# Minibinder design against cytochrome c oxidase assembly factor 6

The target was cytochrome c oxidase assembly factor 6 from Lipomyces.

Target sequence: MAKLHSSEREDTQVVTRSEREKCWIARDKYFACLDKNRIMSVANQDSSMCANERSDVDSLCRQSWVDYFIQRRERNLQIDAMKRFRTQQAYDELEARESASREELRNKFVKR

Starting binder: NFLELMLRILKQNSEDEAMEEMPKVFQKYLKNGSPKDREEAWKIMDSFFDFFEEEDAEEEEEEEEKKKKKKQ

Structure prediction before any mutation:
């Protein structure tokens, strides 16, 4: 089976919206598996854990996205642990920054 | 100033090109940034991907609503 992928994708090529959705779904399945097994750090765990889900992520997502998503999940887990230890005030400050960035994105892409 | 970098990339590129470039720029910024700058970059990247994920979800909801409203 030597079917070429006929999309115009190259090494630096764009990703269609349909491909993004497949990546999001695969990512969520992989992270749900990690959550069920209480894995916080992917780098410190045996790669056989959730291997099927990870294989889907690796094939459907860009590598730089995969690295970022795994880093993001670990950071969010660390923030959740810190929130339980620290006051709500620090958490509210982080949310405010995130909301401001989201609004700037909306200004750039909505109704272009 | 990671926010300015993101906005410049978004202004000069398509959505798909921005999605490819932002994680690469982010990794370079993490390597060279102060602790506070890195924390800001994390929040901005969260917003960047959340924005496109919300757009994709909204598109699916609109399709579902149209299907439900099509039968009158």
């Amino acid at each position: 089976m030597a079917k070429l992928h006929s999309s115009e994708r190259e090494d630096t090529q764009v990703v269609t919206r349909s491909e993004r959705e497949k990546c999001w779904i695969a990512r969520d399945k992989y992270f749900a598996c990690l959550d069920k097994n209480r894995i916080m750090s992917v780098a410190n765990q045996d790669s056989s854990m959730c291997a099927n889900e990870r294989s889907d992520v690796d094939s459907l997502c860009r590598q730089s996205w995969v690295d970022y998503f795994i880093q993001r999940r670990e950071r969010n887990l660390q923030i959740d642990a810190m929130k339980r230890f620290r006051t709500q005030q620090a958490y509210d400050e982080l949310e405010a920054r995130e909301s401001a960035s989201r609004e700037e994105l909306r200004n750039k892409f909505v109704k272009r | 100033n990671f926010l300015e970098l993101m906005l410049r990339i978004l202004k000069q590129n398509s959505e798909d090109e921005a999605m490819e470039e932002m994680p690469k720029v982010f990794q370079k910024y993490l390597k060279n940034g102060s602790p506070k700058d890195r924390e800001e970059a994390w929040k901005i990247m969260d917003s960047f991907f959340d924005f496109f994920e919300e757009e994709d979800a909204e598109e699916e909801e609109e399709e579902e609503e149209k299907k439900k409203k099509k039968k009158q």

All structures and binding outcomes here were computed predictions, with no experiment behind them.

## Helix 3 and the target's arginines

Trial 1 changed binder residue Glu53 to arginine (Glu53Arg). Predicted binding was impaired. In helix 3, the glutamate had rested on target Trp24 and formed salt bridges with target Arg27 and Arg72. The variant had no reliable pose, plausibly because a positive charge now faced those arginines.

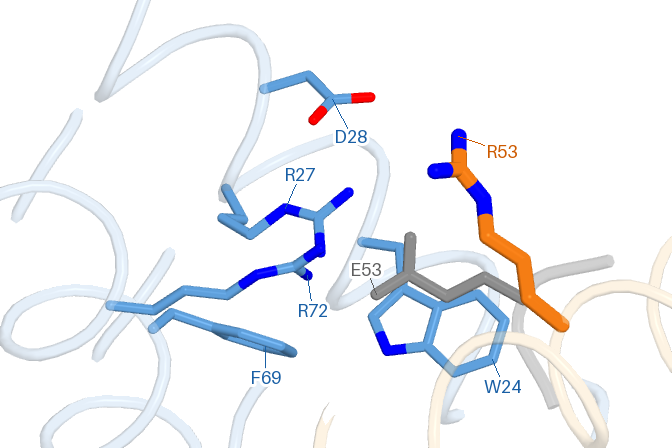
Glu53Arg near target Trp24, Arg27 and Arg72, with the old side chain gray, the new one orange and target residues blue. The close-ups each come from a single predicted structure, whose polar contacts are dashed; the text counts only contacts that most of the models share.

Trial 2 tested Asp46Pro in the same helix, and binding was expected to stay level with the starting design. The aspartate had hydrogen-bonded to target Tyr68 and touched target Arg72, but lay near the like-charged target Glu98. Proline kept only the Arg72 contact, and the pose shifted. Relief of the repulsion may have offset the lost bonds.

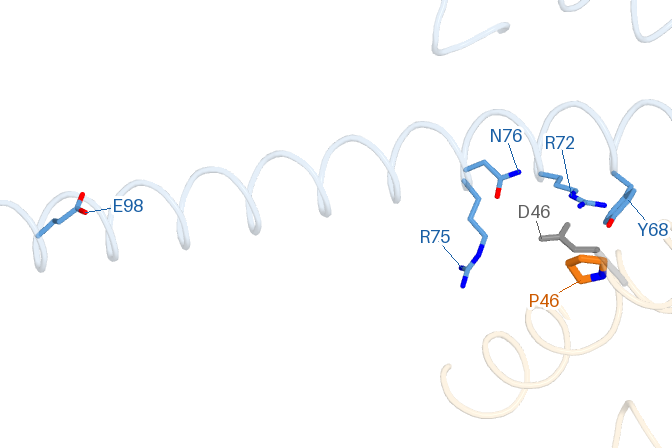
Asp46Pro beside target Tyr68, Arg72 and Glu98.

Trial 3 combined Asp46Glu, Glu55Asp and Asp56Gln. Put simply, the binder was predicted to stick about as before. In a shifted pose, binder Glu46 gave up the bonds to target Tyr68 and paired with target Arg75, while Asp55 kept the salt bridge to target Arg17. Binder Gln56 replaced salt bridges to target Arg17 and Arg20 with hydrogen bonds and escaped repulsion from target Glu21. The starting design remained the best so far.

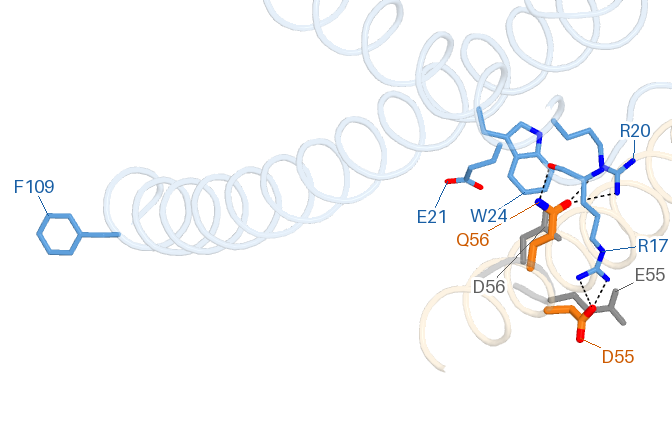
Asp56Gln and Glu55Asp near target Arg17, Arg20, Glu21 and Trp24.

## The Arg62 loop and the acidic end of helix 3

Trial 4 made Glu20Asp, Asp46Thr and Glu61Lys, for which the model expected improved binding. Binder Asp20, in helix 2, kept the salt bridge to target Arg62. Thr46 only grazed target Tyr68 and Arg72, and position 61 had no lasting contact before or after. The pose moved, giving binder Asp16 a backbone hydrogen bond to target Arg62 and bringing binder Lys24 against target Ser64. No single change could be credited, and all three were carried forward as the best design so far.

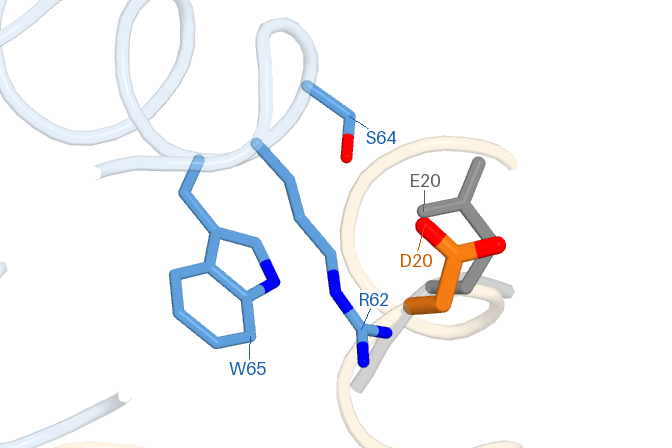
Glu20Asp near target Arg62, Ser64 and Trp65, with the old binder laid onto the new pose.

Trial 5 introduced Asp16Lys, Glu53Lys and Ala57Thr. The predicted hold loosened greatly, and no dependable pose emerged. Binder Asp16 had paired with target Arg62, and Glu53 with target Arg27 and Arg72, whereas Ala57 had only brushed target Glu21. The charge reversals were the likely cause, though neither was isolated.

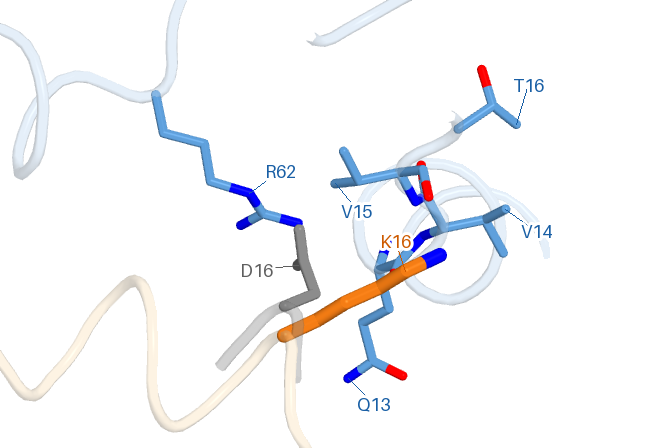
Asp16Lys beside target Thr16 and Arg62.

Trial 6 compared Glu60Ser with the best design so far, and predicted binding was equivalent. The glutamate had made no persistent contact, while serine hydrogen-bonded to target Glu21. A bond at this edge of the interface apparently added little, and the change was not kept.

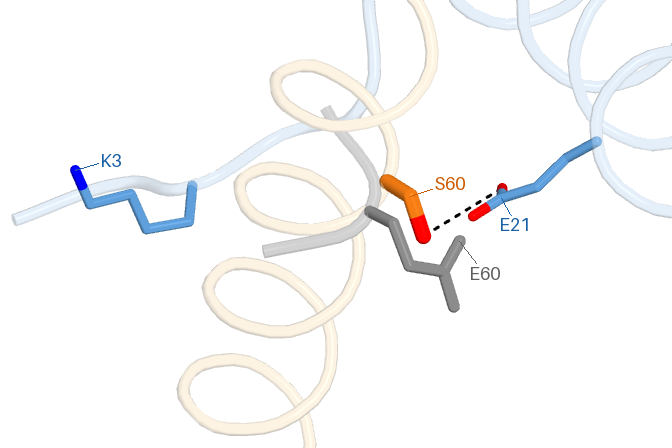
Glu60Ser near target Lys3 and Glu21.

Under Glu59Arg, in trial 7, predicted binding was preserved. The binder's arginine still leaned on target Arg17, but a salt bridge became a meeting of like charges. Unlike position 53, this site tolerated reversal, perhaps because water screened the charges. The change was set aside.

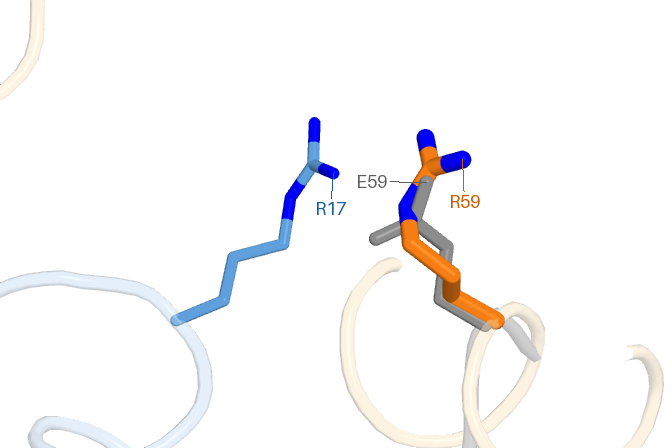
Glu59Arg beside target Arg17, with the old binder laid onto the new pose.

## The target's aromatic patch

Trial 8 tested Phe26Trp in helix 2, and binding was expected to decrease relative to the best design so far. Phenylalanine had lain against target Tyr68. Tryptophan also reached target Gln71, but binder Gln27 lost its hydrogen bond to that residue. The larger ring may have crowded its neighbor, outweighing new bonds from binder Thr46 and Asp50.

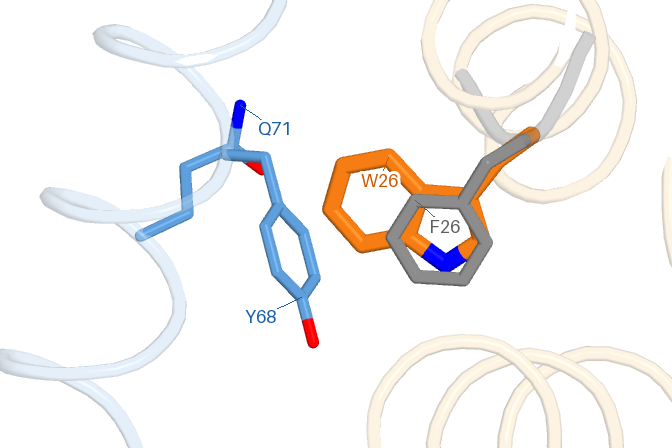
Phe26Trp against target Tyr68 and Gln71.

Trial 9 combined Phe49Tyr, Glu55Ser and Glu58Ala, which were predicted to make the binder stick less tightly. Binder Phe49 had nestled among target Trp24, Trp65, Tyr68 and Phe69, and tyrosine lost the Trp65 contact. Position 55 only skimmed target Arg17 and position 58 stayed clear of the target, before and after. Suspicion therefore fell on a polar hydroxyl entering a nonpolar pocket.

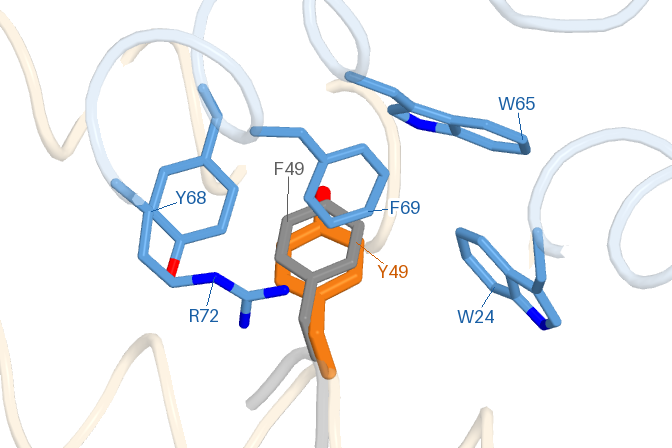
Phe49Tyr among target Trp24, Trp65, Tyr68 and Phe69.

Given Pro23His, Glu39Trp and Met45Thr in trial 10, the model expected sharply diminished binding. Binder Pro23 had touched target Ser64, Glu39 had paired with target Arg75, and Met45 had covered target Tyr68. Lost charge pairing, a shorter side chain at 45 or a poorly fitting histidine could each have contributed, but no trustworthy pose was available to distinguish them.

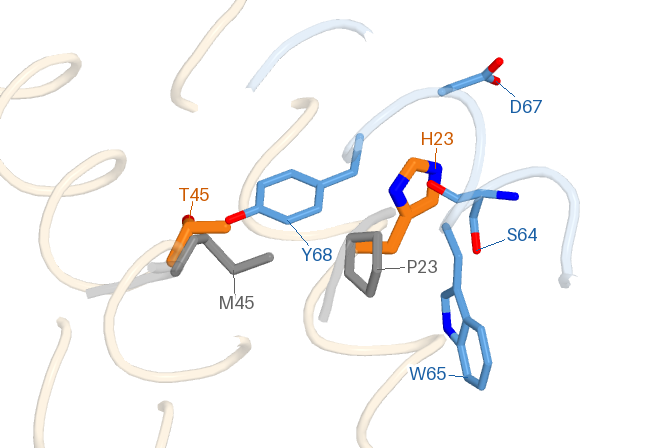
Pro23His and Met45Thr near target Ser64, Trp65 and Tyr68, with the variant laid onto the earlier design's pose.

With Met19Gln, Met45His and Phe49Tyr in trial 11, the modelled hold became far looser, and the binder could not be placed with confidence. Binder Met19 had packed against target Arg20, Trp24 and Trp65, while Met45 and Phe49 met the same aromatic patch. Making all three more polar probably undermined a hydrophobic core.

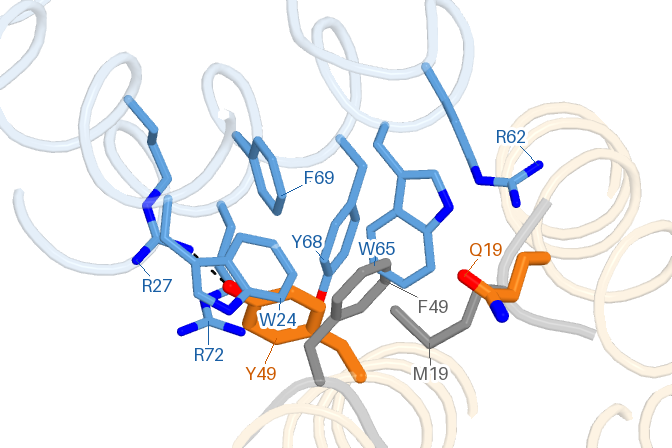
Phe49Tyr and Met19Gln near target Trp24, Trp65, Tyr68 and Phe69.

## The charged rim

Trial 12 set Asp16Pro against the best design so far, and predicted binding was worse. The aspartate had touched target Thr16 and held target Arg62 through a salt bridge and a backbone hydrogen bond. Uncharged proline made only glancing contact with target Gln13 and Arg62, suggesting that an acid suited this position.

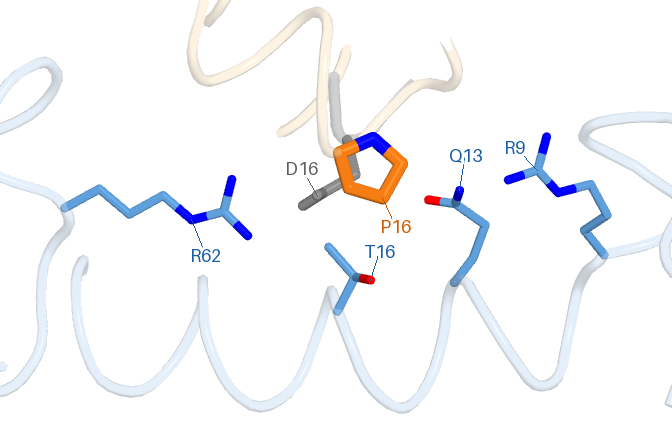
Asp16Pro near target Gln13, Thr16 and Arg62.

Under Glu15Ala, Phe49Tyr and Glu60Ser, in trial 13, computed binding was impaired. Binder Ala15 lost the salt bridge to target Arg20, and Tyr49 lost contact with target Trp24 and Trp65. Binder Ser60 hydrogen-bonded to target Arg17 and Glu21. Because Glu60Ser had been neutral alone, the other two changes were the likelier causes.

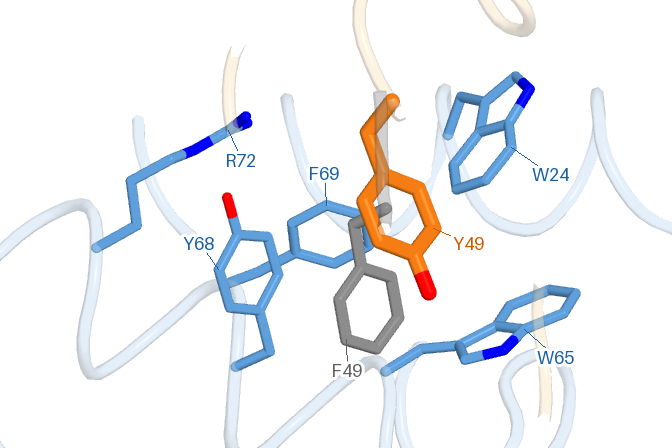
Phe49Tyr among target Trp24, Trp65, Tyr68 and Phe69.

Trial 14 made Leu30Asp, Glu53Asp and Asp56Glu. Binding was expected to fall steeply, and the pose was unresolved. Binder Leu30 had scarcely reached target Gln71, but Glu53 and Asp56 had both contacted target Trp24 and paired with the target's arginines. Both remained acidic, so side-chain length may have mattered, although the new charge at 30 could also have been responsible.

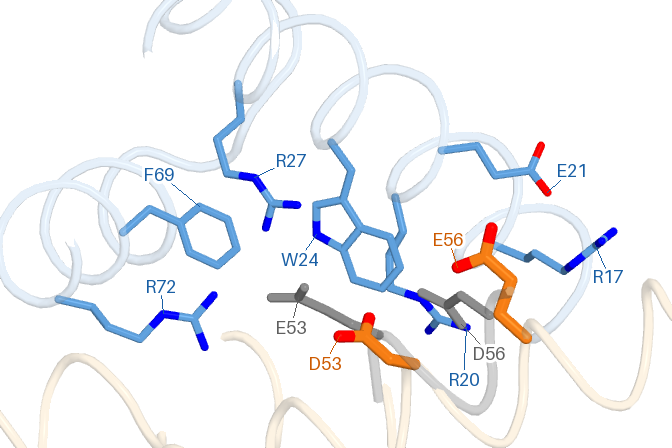
Asp56Glu and Glu53Asp near target Arg20, Trp24, Arg27 and Arg72.

## Helix 2 and the tail of helix 3

Trial 15 combined Phe26Ile, Leu30Gln and Glu60Asp. In short, the binder was predicted to stick less well. Binder Ile26 no longer reached target Tyr68, and Gln30 stayed marginal. Binder Asp60 gained a salt bridge to target Arg17 but approached the like-charged target Glu21. The pose also shifted, costing binder Glu15 its bridge to target Arg20 and weakening contacts with target Arg62. Losing the ring at 26 was one possible cause.

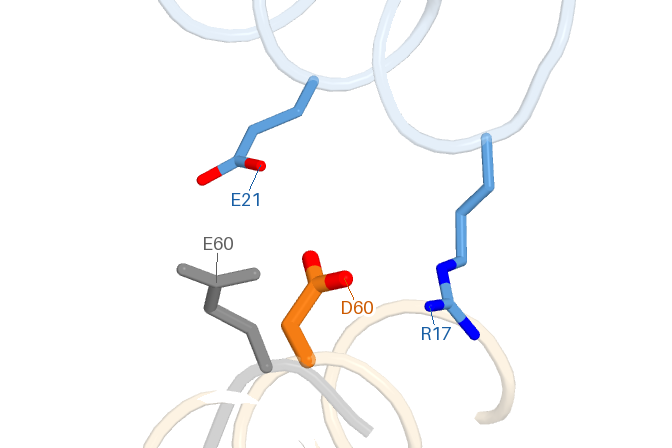
Glu60Asp near target Arg17 and Glu21, with the old binder laid onto the new pose.

Given Glu63Ala in trial 16, the model expected essentially unaltered binding. Neither side chain made sustained contact with the target, consistent with a position outside the interface. The trial 4 design remained the best so far.

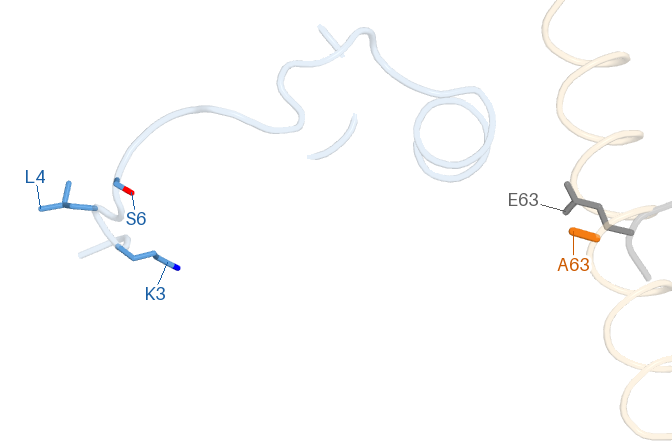
Glu63Ala near target Lys3, Leu4 and Ser6.

With Pro23Ile in trial 17, the predicted hold tightened greatly. In helix 2, proline had touched only target Ser64, whereas isoleucine also reached target Trp65 and Tyr68. Binder Asp20 gained hydrogen bonds to target Ser64 and Trp65, and binder Asp16 settled against Trp65. These gains apparently outweighed the loss of Asp16's backbone bond to target Arg62 and some contacts of binder Met19. The branched, nonpolar side chain probably filled space on the aromatic patch that proline had left open. The change was kept.

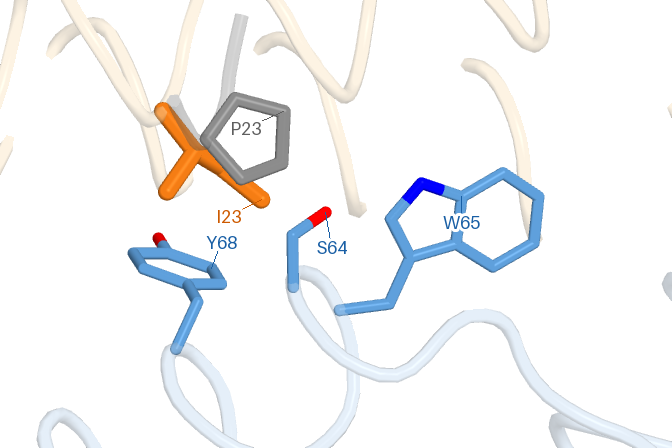
Pro23Ile against target Ser64, Trp65 and Tyr68.

## What the target wants

The best design overall carried Glu20Asp, Pro23Ile, Asp46Thr and Glu61Lys. It had a confidently modelled interface and was predicted to bind far better than the starting design.

Final binder: NFLELMLRILKQNSEDEAMDEMIKVFQKYLKNGSPKDREEAWKIMTSFFDFFEEEDAEEEKEEEEKKKKKKQ

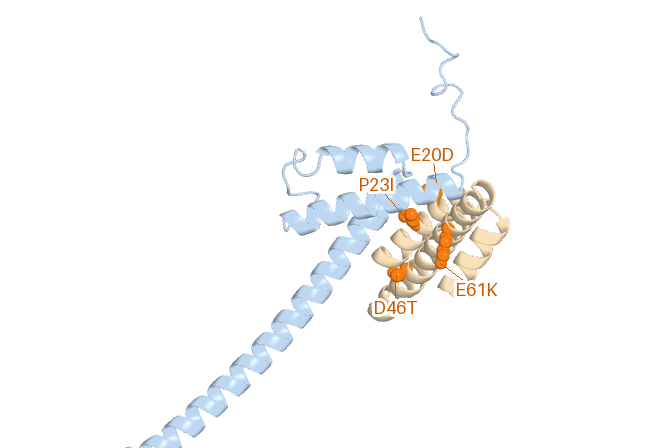
The final complex, with the target pale blue, the binder pale orange and side chains that differ from the start as orange spheres.

The predictions favored nonpolar cover for target Trp24, Trp65, Tyr68 and Phe69, supplied by binder Met19, Ile23, Phe26, Met45 and Phe49. Isoleucine at 23 gave the clearest gain. Alongside them, binder Trp42 lay against target Gln71, Arg72 and Arg75, and binder Gln27 hydrogen-bonded to Gln71.

Around this core, the predictions favored acids facing the target's arginines: binder Glu15, Asp16 and Asp56 at Arg20, Asp20 at Arg62, and Glu53 at Arg27. Binder positions 46, 59, 60 and 63 were tolerant, and extra polar contacts at 60 brought no evident benefit.

The predictions argued against a positive charge at binder position 53, proline at 16 and tryptophan at 26. Tyrosine at 49, more polar residues at 19 and 45, and altered acid lengths at 53 and 56 also looked unfavorable, though these were tested only alongside other changes.